Interface mutations in an antibody Fv designed against a Rhodococcus transcriptional regulator

The target is a bacterial transcriptional regulator family protein from Rhodococcus, or possibly one domain of it. Its site is mostly helical, joining a segment near the N-terminus with another near the C-terminus, and mixes nonpolar and charged side chains.

Target sequence: MSLYRDSADRVVAPLLRELHLVTGHVVHLGILDGKDVLYLEKVGGAAAPHLRTRVGTRIPARSSTIGKALLTAAPRPGVSFGTCVTGFGCIGARVGSLGGAEVGLSVSGPMDRLKFDQRHAAPVRMAAAAIAHYFDLTGAAGPRT

Starting Fv: VH: QVQLQESGPGLVKPSETLSLTCTVSGFSIDDDFWHWVRQAPGKGLEWLGVIFNPERIFYNTPFTSRLTISVDTSKNQFSLKLSSVTAADTAVYYCARDNGVAFDHWGQGTLVTVSS VL: EIVLTQSPDFQSVTPKEKVTITCRASQSLGLNLHWYQQKPDQSPKLLIKHIAFLQSGIPSRFSGSGSGTDFTLTINSLEAEDAATYYCQQGFLSTSTFGQGTKLEIK

This is the structural model for those sequences.
């Protein structure tokens, strides 16, 4: 947690901003903490004002696409698809471990613009991989499993 | 195995449009980001632009008025059109795959000469 | 626009020596700094991705390091086949730029 916050503005946040730029969708980064996902970052919230998620808050892992991606252990480099709220689709991916806890990434957007296919999932997988490489570089997660 | 091959006319007259196509084999064009890069004789690499899908295209700023990048998923191809060319546009043009990390596959390049 | 400035522009080197090439960015980069090798009349070839991760099939004599605005490519024991031009590149999913290149020649 403290290690993540010290470097977030210089490394992780720019990656999330690029993901938002490319997809046009709201981006979340979250960490699994017991049965909950703690939101670490949110980018592009203006694209979906009705999505009331906030950094520093918790949601049951079973009720979130990030949590479902982390709990189902999807095959690497797999993604998870889900409906977050009425009319919104979510694409989530496992990132890796930070301080022993699993981290996930998602995009959320209107289902007429966010399709559940490999084209729309690719930027999410790519951003997850970039963040995982950062964790490996800093030693925060150790070798990727 | 992913392979990229550039094709198009090697000679283009000044003021006309340079048009190139990159054919991708061994991988679906839907899964990655696709770039055009050029290199003038004796010069360095110059990034031109990227296409992810028809709604997400990014161009290098000097080229925004002249450059069009497009994709044809049915043919597994993506293309470049550069309008109003001059001798300064003479270069080897490369297509490249971006797997979200780096440009890990490149075409062999095609020389385009702009000359009367 | 992010500008990448490499140093040196050119270096004449002896086999088995350690060679260091630098890349300086006009603003702080995160992770998305990569290195390519280009031999005469060939396409560029990816050497190192995300600052320090060696591309599959690249000899272990190549390594990368750095952070912020300053990055380094190192060749620990130069081979004759390493005579080439080397480029750094930055970008992630959208716009990208290359350094101007560093040409290595064998003495």
């Amino acid at each position: 947690m403290s290690l993540y916050r010290d470097s977030a503005d210089r490394v992780v946040a720019p990656l999330l901003r690029e993901l938002h730029l490319v997809t046009g969708h709201v981006v979340h980064l979250g960490i699994l903490d017991g049965k909950d996902v703690l939101y670490l970052e949110k980018v592009g919230g203006a694209a979906a004002p009705h999505l009331r998620t906030r950094v520093g808050t918790r949601i049951p892992a079973r009720s979130s696409t990030i949590g479902k991606a982390l709990l189902t252990a999807a095959p690497r480099p797999g993604v998870s698809f889900g409906t977050c709220v009425t009319g919104f689709g979510c694409i989530g991916a496992r990132v890796g471990s930070l301080g022993g806890a699993e981290v996930g990434l998602s995009v959320s957007g209107p289902m007429d613009r966010l399709k559940f296919d490999q084209r729309h999932a690719a930027p999410v997988r790519m951003a997850a991989a970039a963040i995982a490489h950062y964790f490996d570089l800093t030693g925060a997660a150790g070798p990727r499993t | 195995q992913v392979q990229l091959q550039e094709s198009g006319p090697g000679l283009v007259k000044p003021s006309e449009t340079l048009s190139l196509t990159c054919t991708v084999s061994g991988f679906s064009i839907d899964d990655d980001f696709w770039h055009w890069v050029r290199q003038a004789p004796g010069k360095g690499l110059e990034w031109l632009g990227v296409i992810f899908n028809p709604e997400r295209i990014f161009y290098n700023t000097p080229f925004t008025s002249r450059l069009t990048i497009s994709v044809d998923t049915s043919k597994n191809q993506f293309s470049l059109k550069l309008s109003s060319v001059t001798a300064a546009d003479t270069a080897v043009y490369y297509c490249a795959r971006d797997n979200g990390v780096a440009f890990d596959h490149w075409g062999q390049g095609t020389l385009v000469t702009v000359s009367s | 626009e992010i500008v990448l400035t490499q140093s040196p522009d050119f270096q004449s080197v002896t086999p088995k020596e350690k060679v260091t090439i630098t890349c300086r960015a006009s603003q702080s980069l995160g992770l998305n700094l990569h290195w390519y090798q280009q031999k005469p009349d060939q396409s560029p070839k990816l050497l190192i991705k995300h600052i320090a991760f060696l591309q599959s099939g690249i000899p272990s004599r190549f390594s990368g390091s750095g952070s912020g605005t300053d990055f380094t490519l190192t060749i620990n024991s130069l081979e004759a086949e390493d005579a080439a031009t080397y480029y750094c590149q930055q970008g992630f999913l959208s716009t990208s730029t290359f350094g101007q290149g560093t040409k290595l020649e064998i003495k």

All structures are computed, and every statement about binding rests on a prediction of interface quality rather than a measurement. Numbering is sequential along each chain. Antibody residues are marked VH or VL, and unmarked residues belong to the target.

Round 1. VL L31I, in CDR-L1, is predicted to boost binding greatly over the starting design. The leucine rests against Tyr134 alone, whereas the isoleucine also reaches Leu15, Ala130, His133 and Leu137. In addition, VL Ile51 gains contact with Leu137, and VL Leu93 meets Glu18 and forms a backbone hydrogen bond to it. Branching closer to the backbone probably fits this largely nonpolar patch more snugly. The mutation is kept.

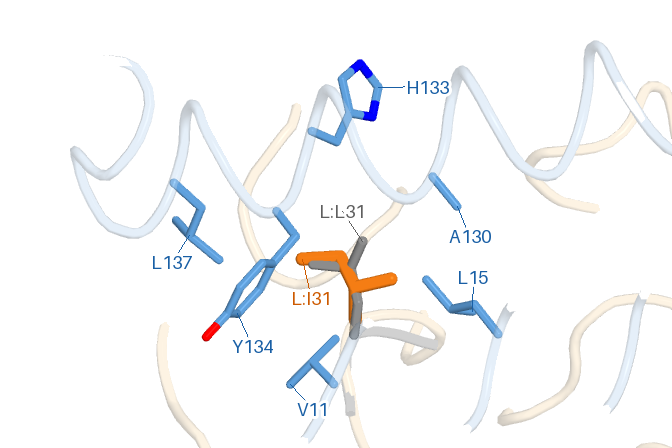
VL L31I with target Leu15, Ala130, His133, Tyr134 and Leu137, showing the old side chain in gray, the new one in orange and target residues in blue. Here and below, any dashes link polar atoms that lie close in one sampled model; a bond that most other predictions lack is treated as absent in the text.

Round 2. With VL T95K, in CDR-L3, predicted binding is essentially unchanged. The threonine only grazes Glu18, and the lysine finds no lasting partner. The backbones of VL Leu93 and VL Ser94 lose hydrogen bonds to Glu18, apparently at little cost. Threonine stays.

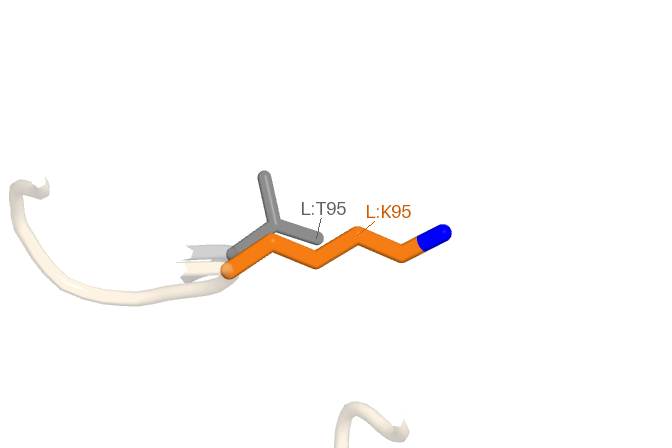
VL T95K, with no target residue near enough to be drawn.

Round 3. VL F92L, also in CDR-L3, is predicted to diminish binding. The phenylalanine spans both segments of the site, touching Leu15, Glu18, Met126, Ala127 and Ala130, while leucine retains only Leu15 and Ala130. Hydrophobicity alone seems insufficient without the breadth of the ring, and the mutation is dropped.

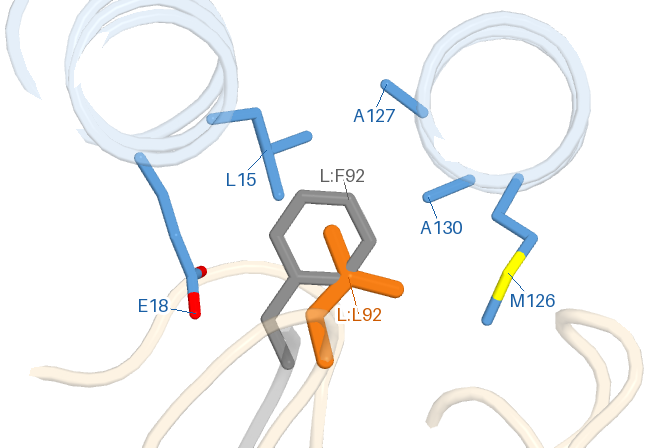
VL F92L with target Leu15, Glu18, Met126, Ala127 and Ala130.

Round 4. VH G100E places an acidic side chain in CDR-H3, and predicted binding is improved. Glycine and glutamate both lie at the edge of contact with Met126. Elsewhere, VH Asn53 loses its contact with Arg119, as does VL Ile31 with Ala130. These contacts do not explain the gain. The mutation joins VL L31I in the best design so far.

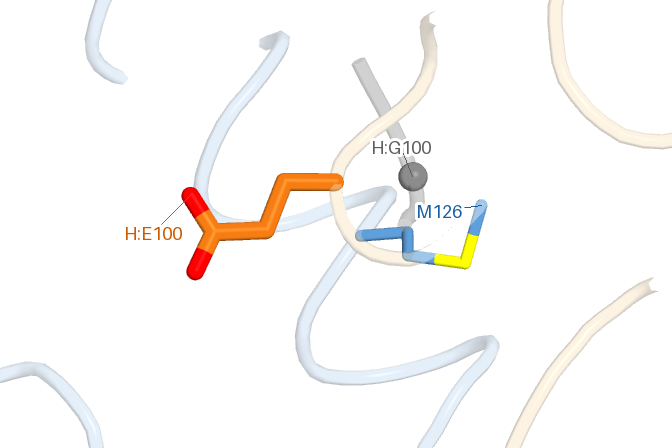
VH G100E beside target Met126.

Round 5. VL L29V, in CDR-L1, leaves predicted binding about the same. Neither residue makes sustained contact with the target, so shortening this side chain probably matters little to the interface. It is not carried forward.

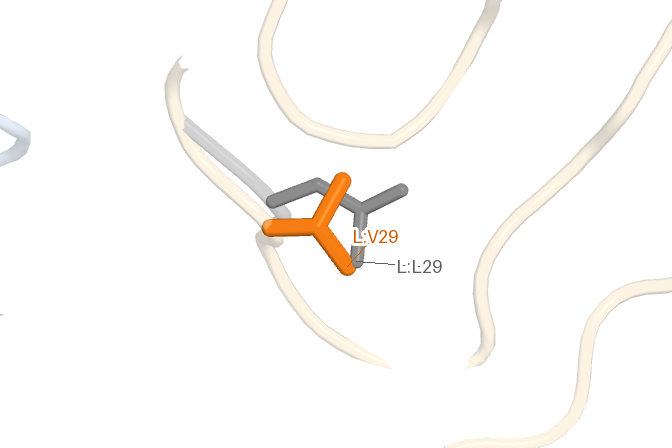
VL L29V, with no target residue within drawing distance.

Round 6. VH F33I in CDR-H1 and VH F52H in CDR-H2 are combined with VL L29V, and predicted binding is roughly unchanged. At VH 33, isoleucine keeps Met126 but exchanges Val22 and Pro123 for Ala122. At VH 52, packing against Arg119 and Pro123 gives way to contact with Val22 and a backbone hydrogen bond to Arg119. VL 29 remains off the interface. New backbone hydrogen bonds from CDR-H1 to Arg119 and Arg125 may offset the lost packing, although the individual effects cannot be separated. None of the three is kept.

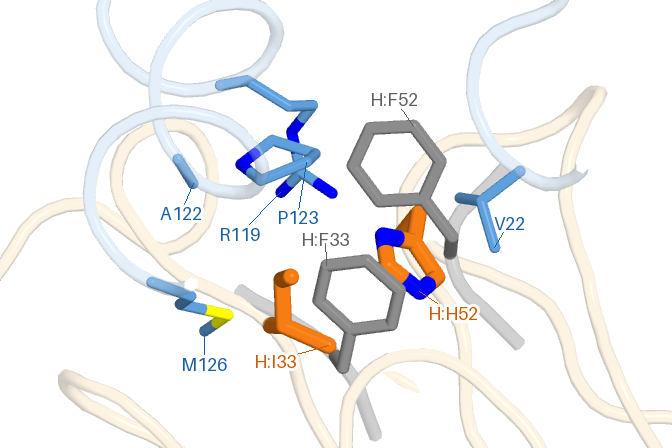
VH F52H and VH F33I with target Val22, Arg119, Ala122, Pro123 and Met126.

Round 7. Together, VH F58Y, VH V101G and VL N32F are predicted to diminish binding sharply. Beforehand, VH Phe58 in CDR-H2 lies against Leu21 and Val22, VH Val101 in CDR-H3 has no stable target contact, and VL Asn32 in CDR-L1 just brushes Leu15. The variant cannot be placed reliably on the target, so its contacts are unknown. A hydroxyl beside nonpolar residues or crowding by the new VL ring could contribute. The set is discarded.

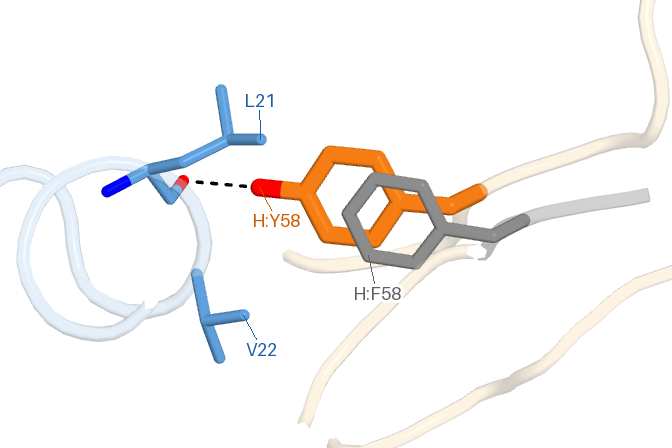
VH F58Y with target Leu21 and Val22.

Round 8. With VH D31R in CDR-H1 and VH V101G and VH A102G in CDR-H3, predicted binding is improved. The aspartate only skims Gln118, Arg119, Ala122 and Arg125. The arginine packs against Gln118 and makes a backbone hydrogen bond to Arg125, despite bringing two positive charges close. VH Gly101 now grazes Met126, while VH 102 still has no lasting target contact. Nearby, VH Asp30 gains a backbone-to-backbone hydrogen bond with Arg119 and VH Pro54 packs against that residue, though the VH phenylalanines give up some contacts. A better seated CDR-H1 or a more flexible CDR-H3 may be responsible, but no single mutation can be credited. All three are carried forward.

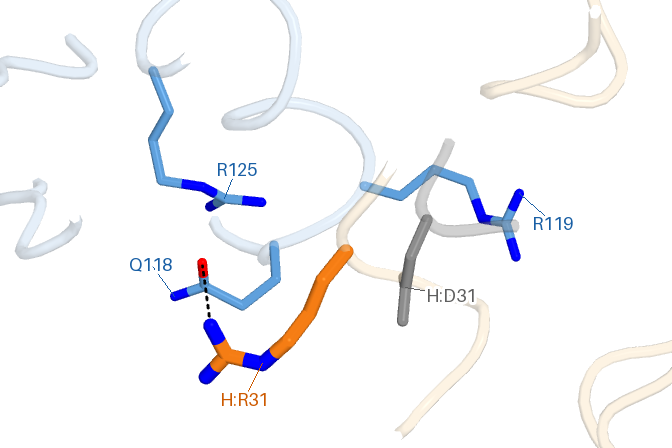
VH D31R with target Gln118, Arg119 and Arg125.

Round 9. When VH F33I is made alone, predicted binding is reduced. The phenylalanine covers Ala122, Pro123 and Met126, but with isoleucine the Fv shifts and the side chain meets Arg119 and Pro123. VH Arg31 loses its contacts with Gln118 and Arg125, and the hydrogen bonds around Arg119 rearrange. The ring probably helps hold VH in position. The same mutation is tolerated in round 6, so its cost appears to depend on the surrounding residues. Phenylalanine is retained.

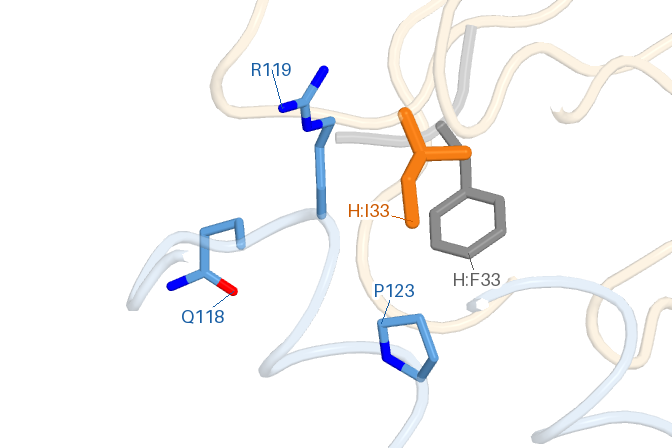
VH F33I with target Gln118, Arg119 and Pro123, the old binder superposed on the new pose.

Round 10. The combination of VH F33M, VL I31Y and VL L93I is predicted to diminish binding greatly. Methionine at VH 33 holds Met126 but loses Ala122 and Pro123. Tyrosine at VL 31 keeps Ala130 and Tyr134 while trading His133 and Leu137 for Val11 and Leu15. Isoleucine at VL 93 touches the same residues as leucine. The first two mutations therefore seem the likelier causes, though neither is tested alone, and the set is rejected.

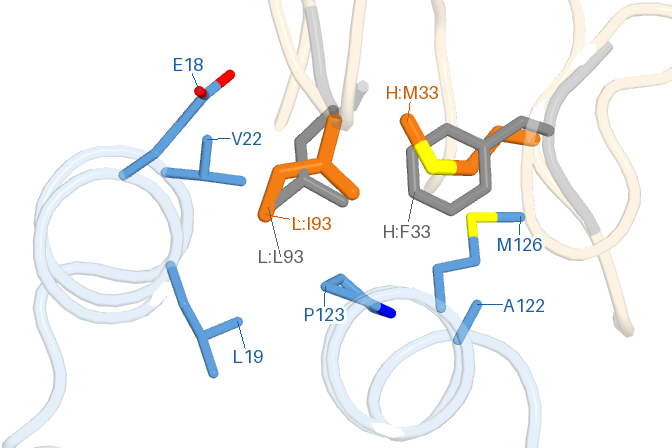
VL L93I and VH F33M with target Glu18, Leu19, Val22, Ala122, Pro123 and Met126.

Round 11. VL I31L restores the starting residue, and predicted binding is strongly reduced. Leucine still touches Ala130, His133 and Tyr134, but both it and VL Ile51 lose Leu137. This mirrors round 1 and suggests that the shape of isoleucine matters because it lets VL engage Leu137. Isoleucine remains in the best design so far.

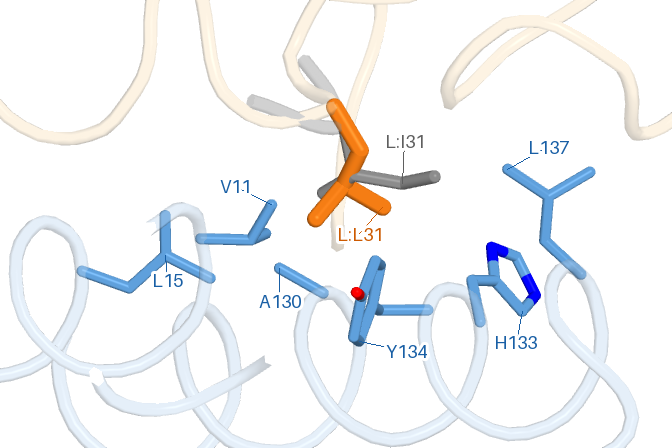
VL I31L with target Val11, Leu15, Ala130, His133, Tyr134 and Leu137.

Round 12. With VH F33Y, VL F53H and VL S94N, predicted binding is greatly reduced. The tyrosine hydrogen bonds to the Arg119 backbone but leaves Ala122 and Met126. In CDR-L2, histidine keeps none of the phenylalanine's contacts with His133, Asp136 and Leu137. In CDR-L3, asparagine touches Val22 in place of the serine's hydrogen bond to Glu18. The Fv shifts, and a new salt bridge between VH Glu55 and Arg113 apparently cannot make up for the combined losses. None is kept.

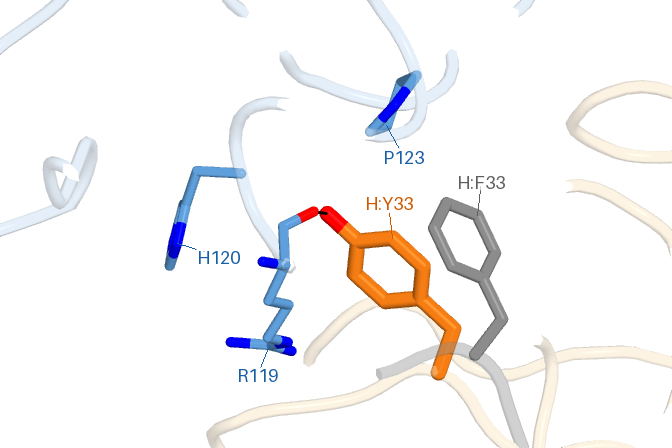
VH F33Y with target Arg119, His120 and Pro123, the old binder superposed on the new pose.

Round 13. VH D30E, in CDR-H1, has no appreciable effect on predicted binding. Both residues lie against Arg119 and share a backbone-to-backbone hydrogen bond with it, an interaction that should depend little on side-chain length. Aspartate stays.

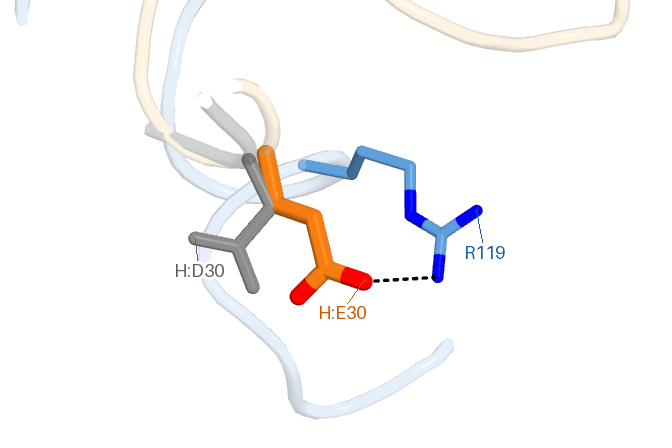
VH D30E beside target Arg119.

Round 14. VH D30W, VH N53W and VL F53E are together predicted to diminish binding severely. In the best design so far, both VH residues touch Arg119, and VL Phe53 covers His133, Asp136 and Leu137. No dependable model of the variant complex emerges. Two tryptophans may crowd Arg119, and glutamate would replace a nonpolar ring with a negative charge near Asp136, but both explanations are conjecture. The set is dropped.

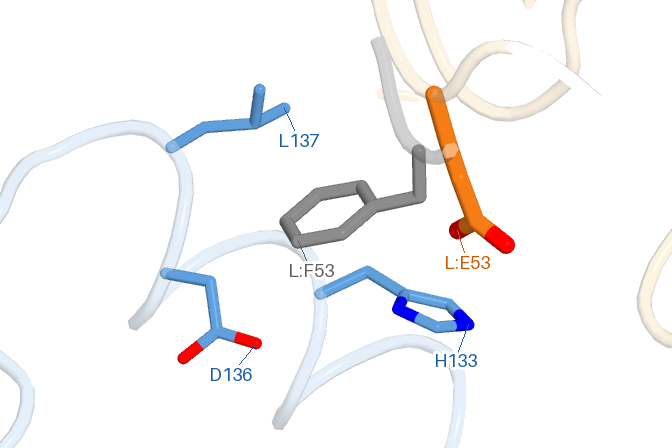
VL F53E with target His133, Asp136 and Leu137.

Round 15. After VH F52K, in CDR-H2, predicted binding is much reduced. The ring's packing against Val22 and Pro123 is replaced by a backbone hydrogen bond to Arg119. VH Asp30 loses its hydrogen bond with Arg119, VH Pro54 its packing there, and VH Asp98 its contact with Met126. A flexible cation probably suits this nonpolar patch beside an arginine poorly, whereas the histidine tolerated in round 6 preserves a ring and touches Val22. The mutation is not kept.

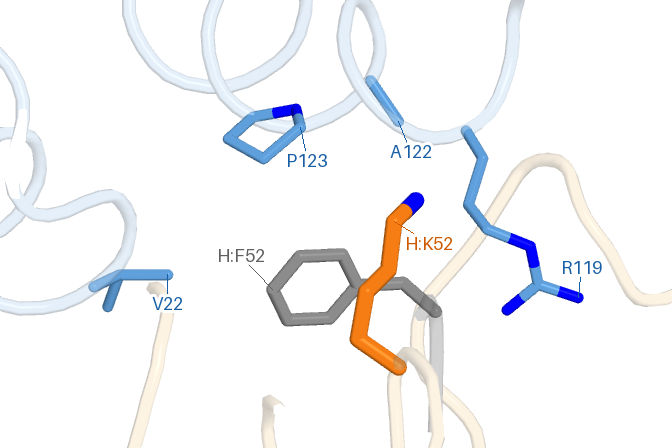
VH F52K with target Val22, Arg119, Ala122 and Pro123.

The best design overall is that of round 8, carrying VL L31I and VH D31R, G100E, V101G and A102G. Its interface is modelled with confidence, and its predicted binding is greatly improved over the start.

Final Fv: VH: QVQLQESGPGLVKPSETLSLTCTVSGFSIDRDFWHWVRQAPGKGLEWLGVIFNPERIFYNTPFTSRLTISVDTSKNQFSLKLSSVTAADTAVYYCARDNEGGFDHWGQGTLVTVSS VL: EIVLTQSPDFQSVTPKEKVTITCRASQSLGINLHWYQQKPDQSPKLLIKHIAFLQSGIPSRFSGSGSGTDFTLTINSLEAEDAATYYCQQGFLSTSTFGQGTKLEIK

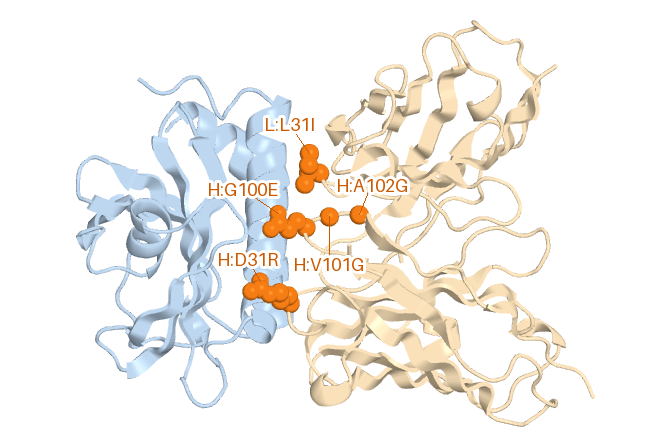
The final complex, with the target in pale blue, the Fv in pale orange and side chains that differ from the start as orange spheres.

For this target, the predictions favor closely fitted nonpolar side chains. The clearest preference is for isoleucine over leucine at VL 31, which meets Leu137 alongside VL Ile51 and VL Phe53. Single mutations also support phenylalanine at VL 92, bridging Leu15 and Met126, at VH 52, over Val22 and Pro123, and at VH 33, over Ala122, Pro123 and Met126. VL Leu93 adds broad packing and VL Ser94 a hydrogen bond to Glu18, although these two and VL Phe53 are varied only in combination.

Around this core, the predictions accept either acidic residue at VH 30 and favor glutamate at VH 100, which rests against Ala129 in the final model. They favor VH Arg31, VH Gly101 and VH Gly102 as a group. They disfavor lysine at VH 52, smaller aliphatic side chains as lone replacements at VL 92 or VH 33, and combinations that add bulky rings or give up contact with Leu137.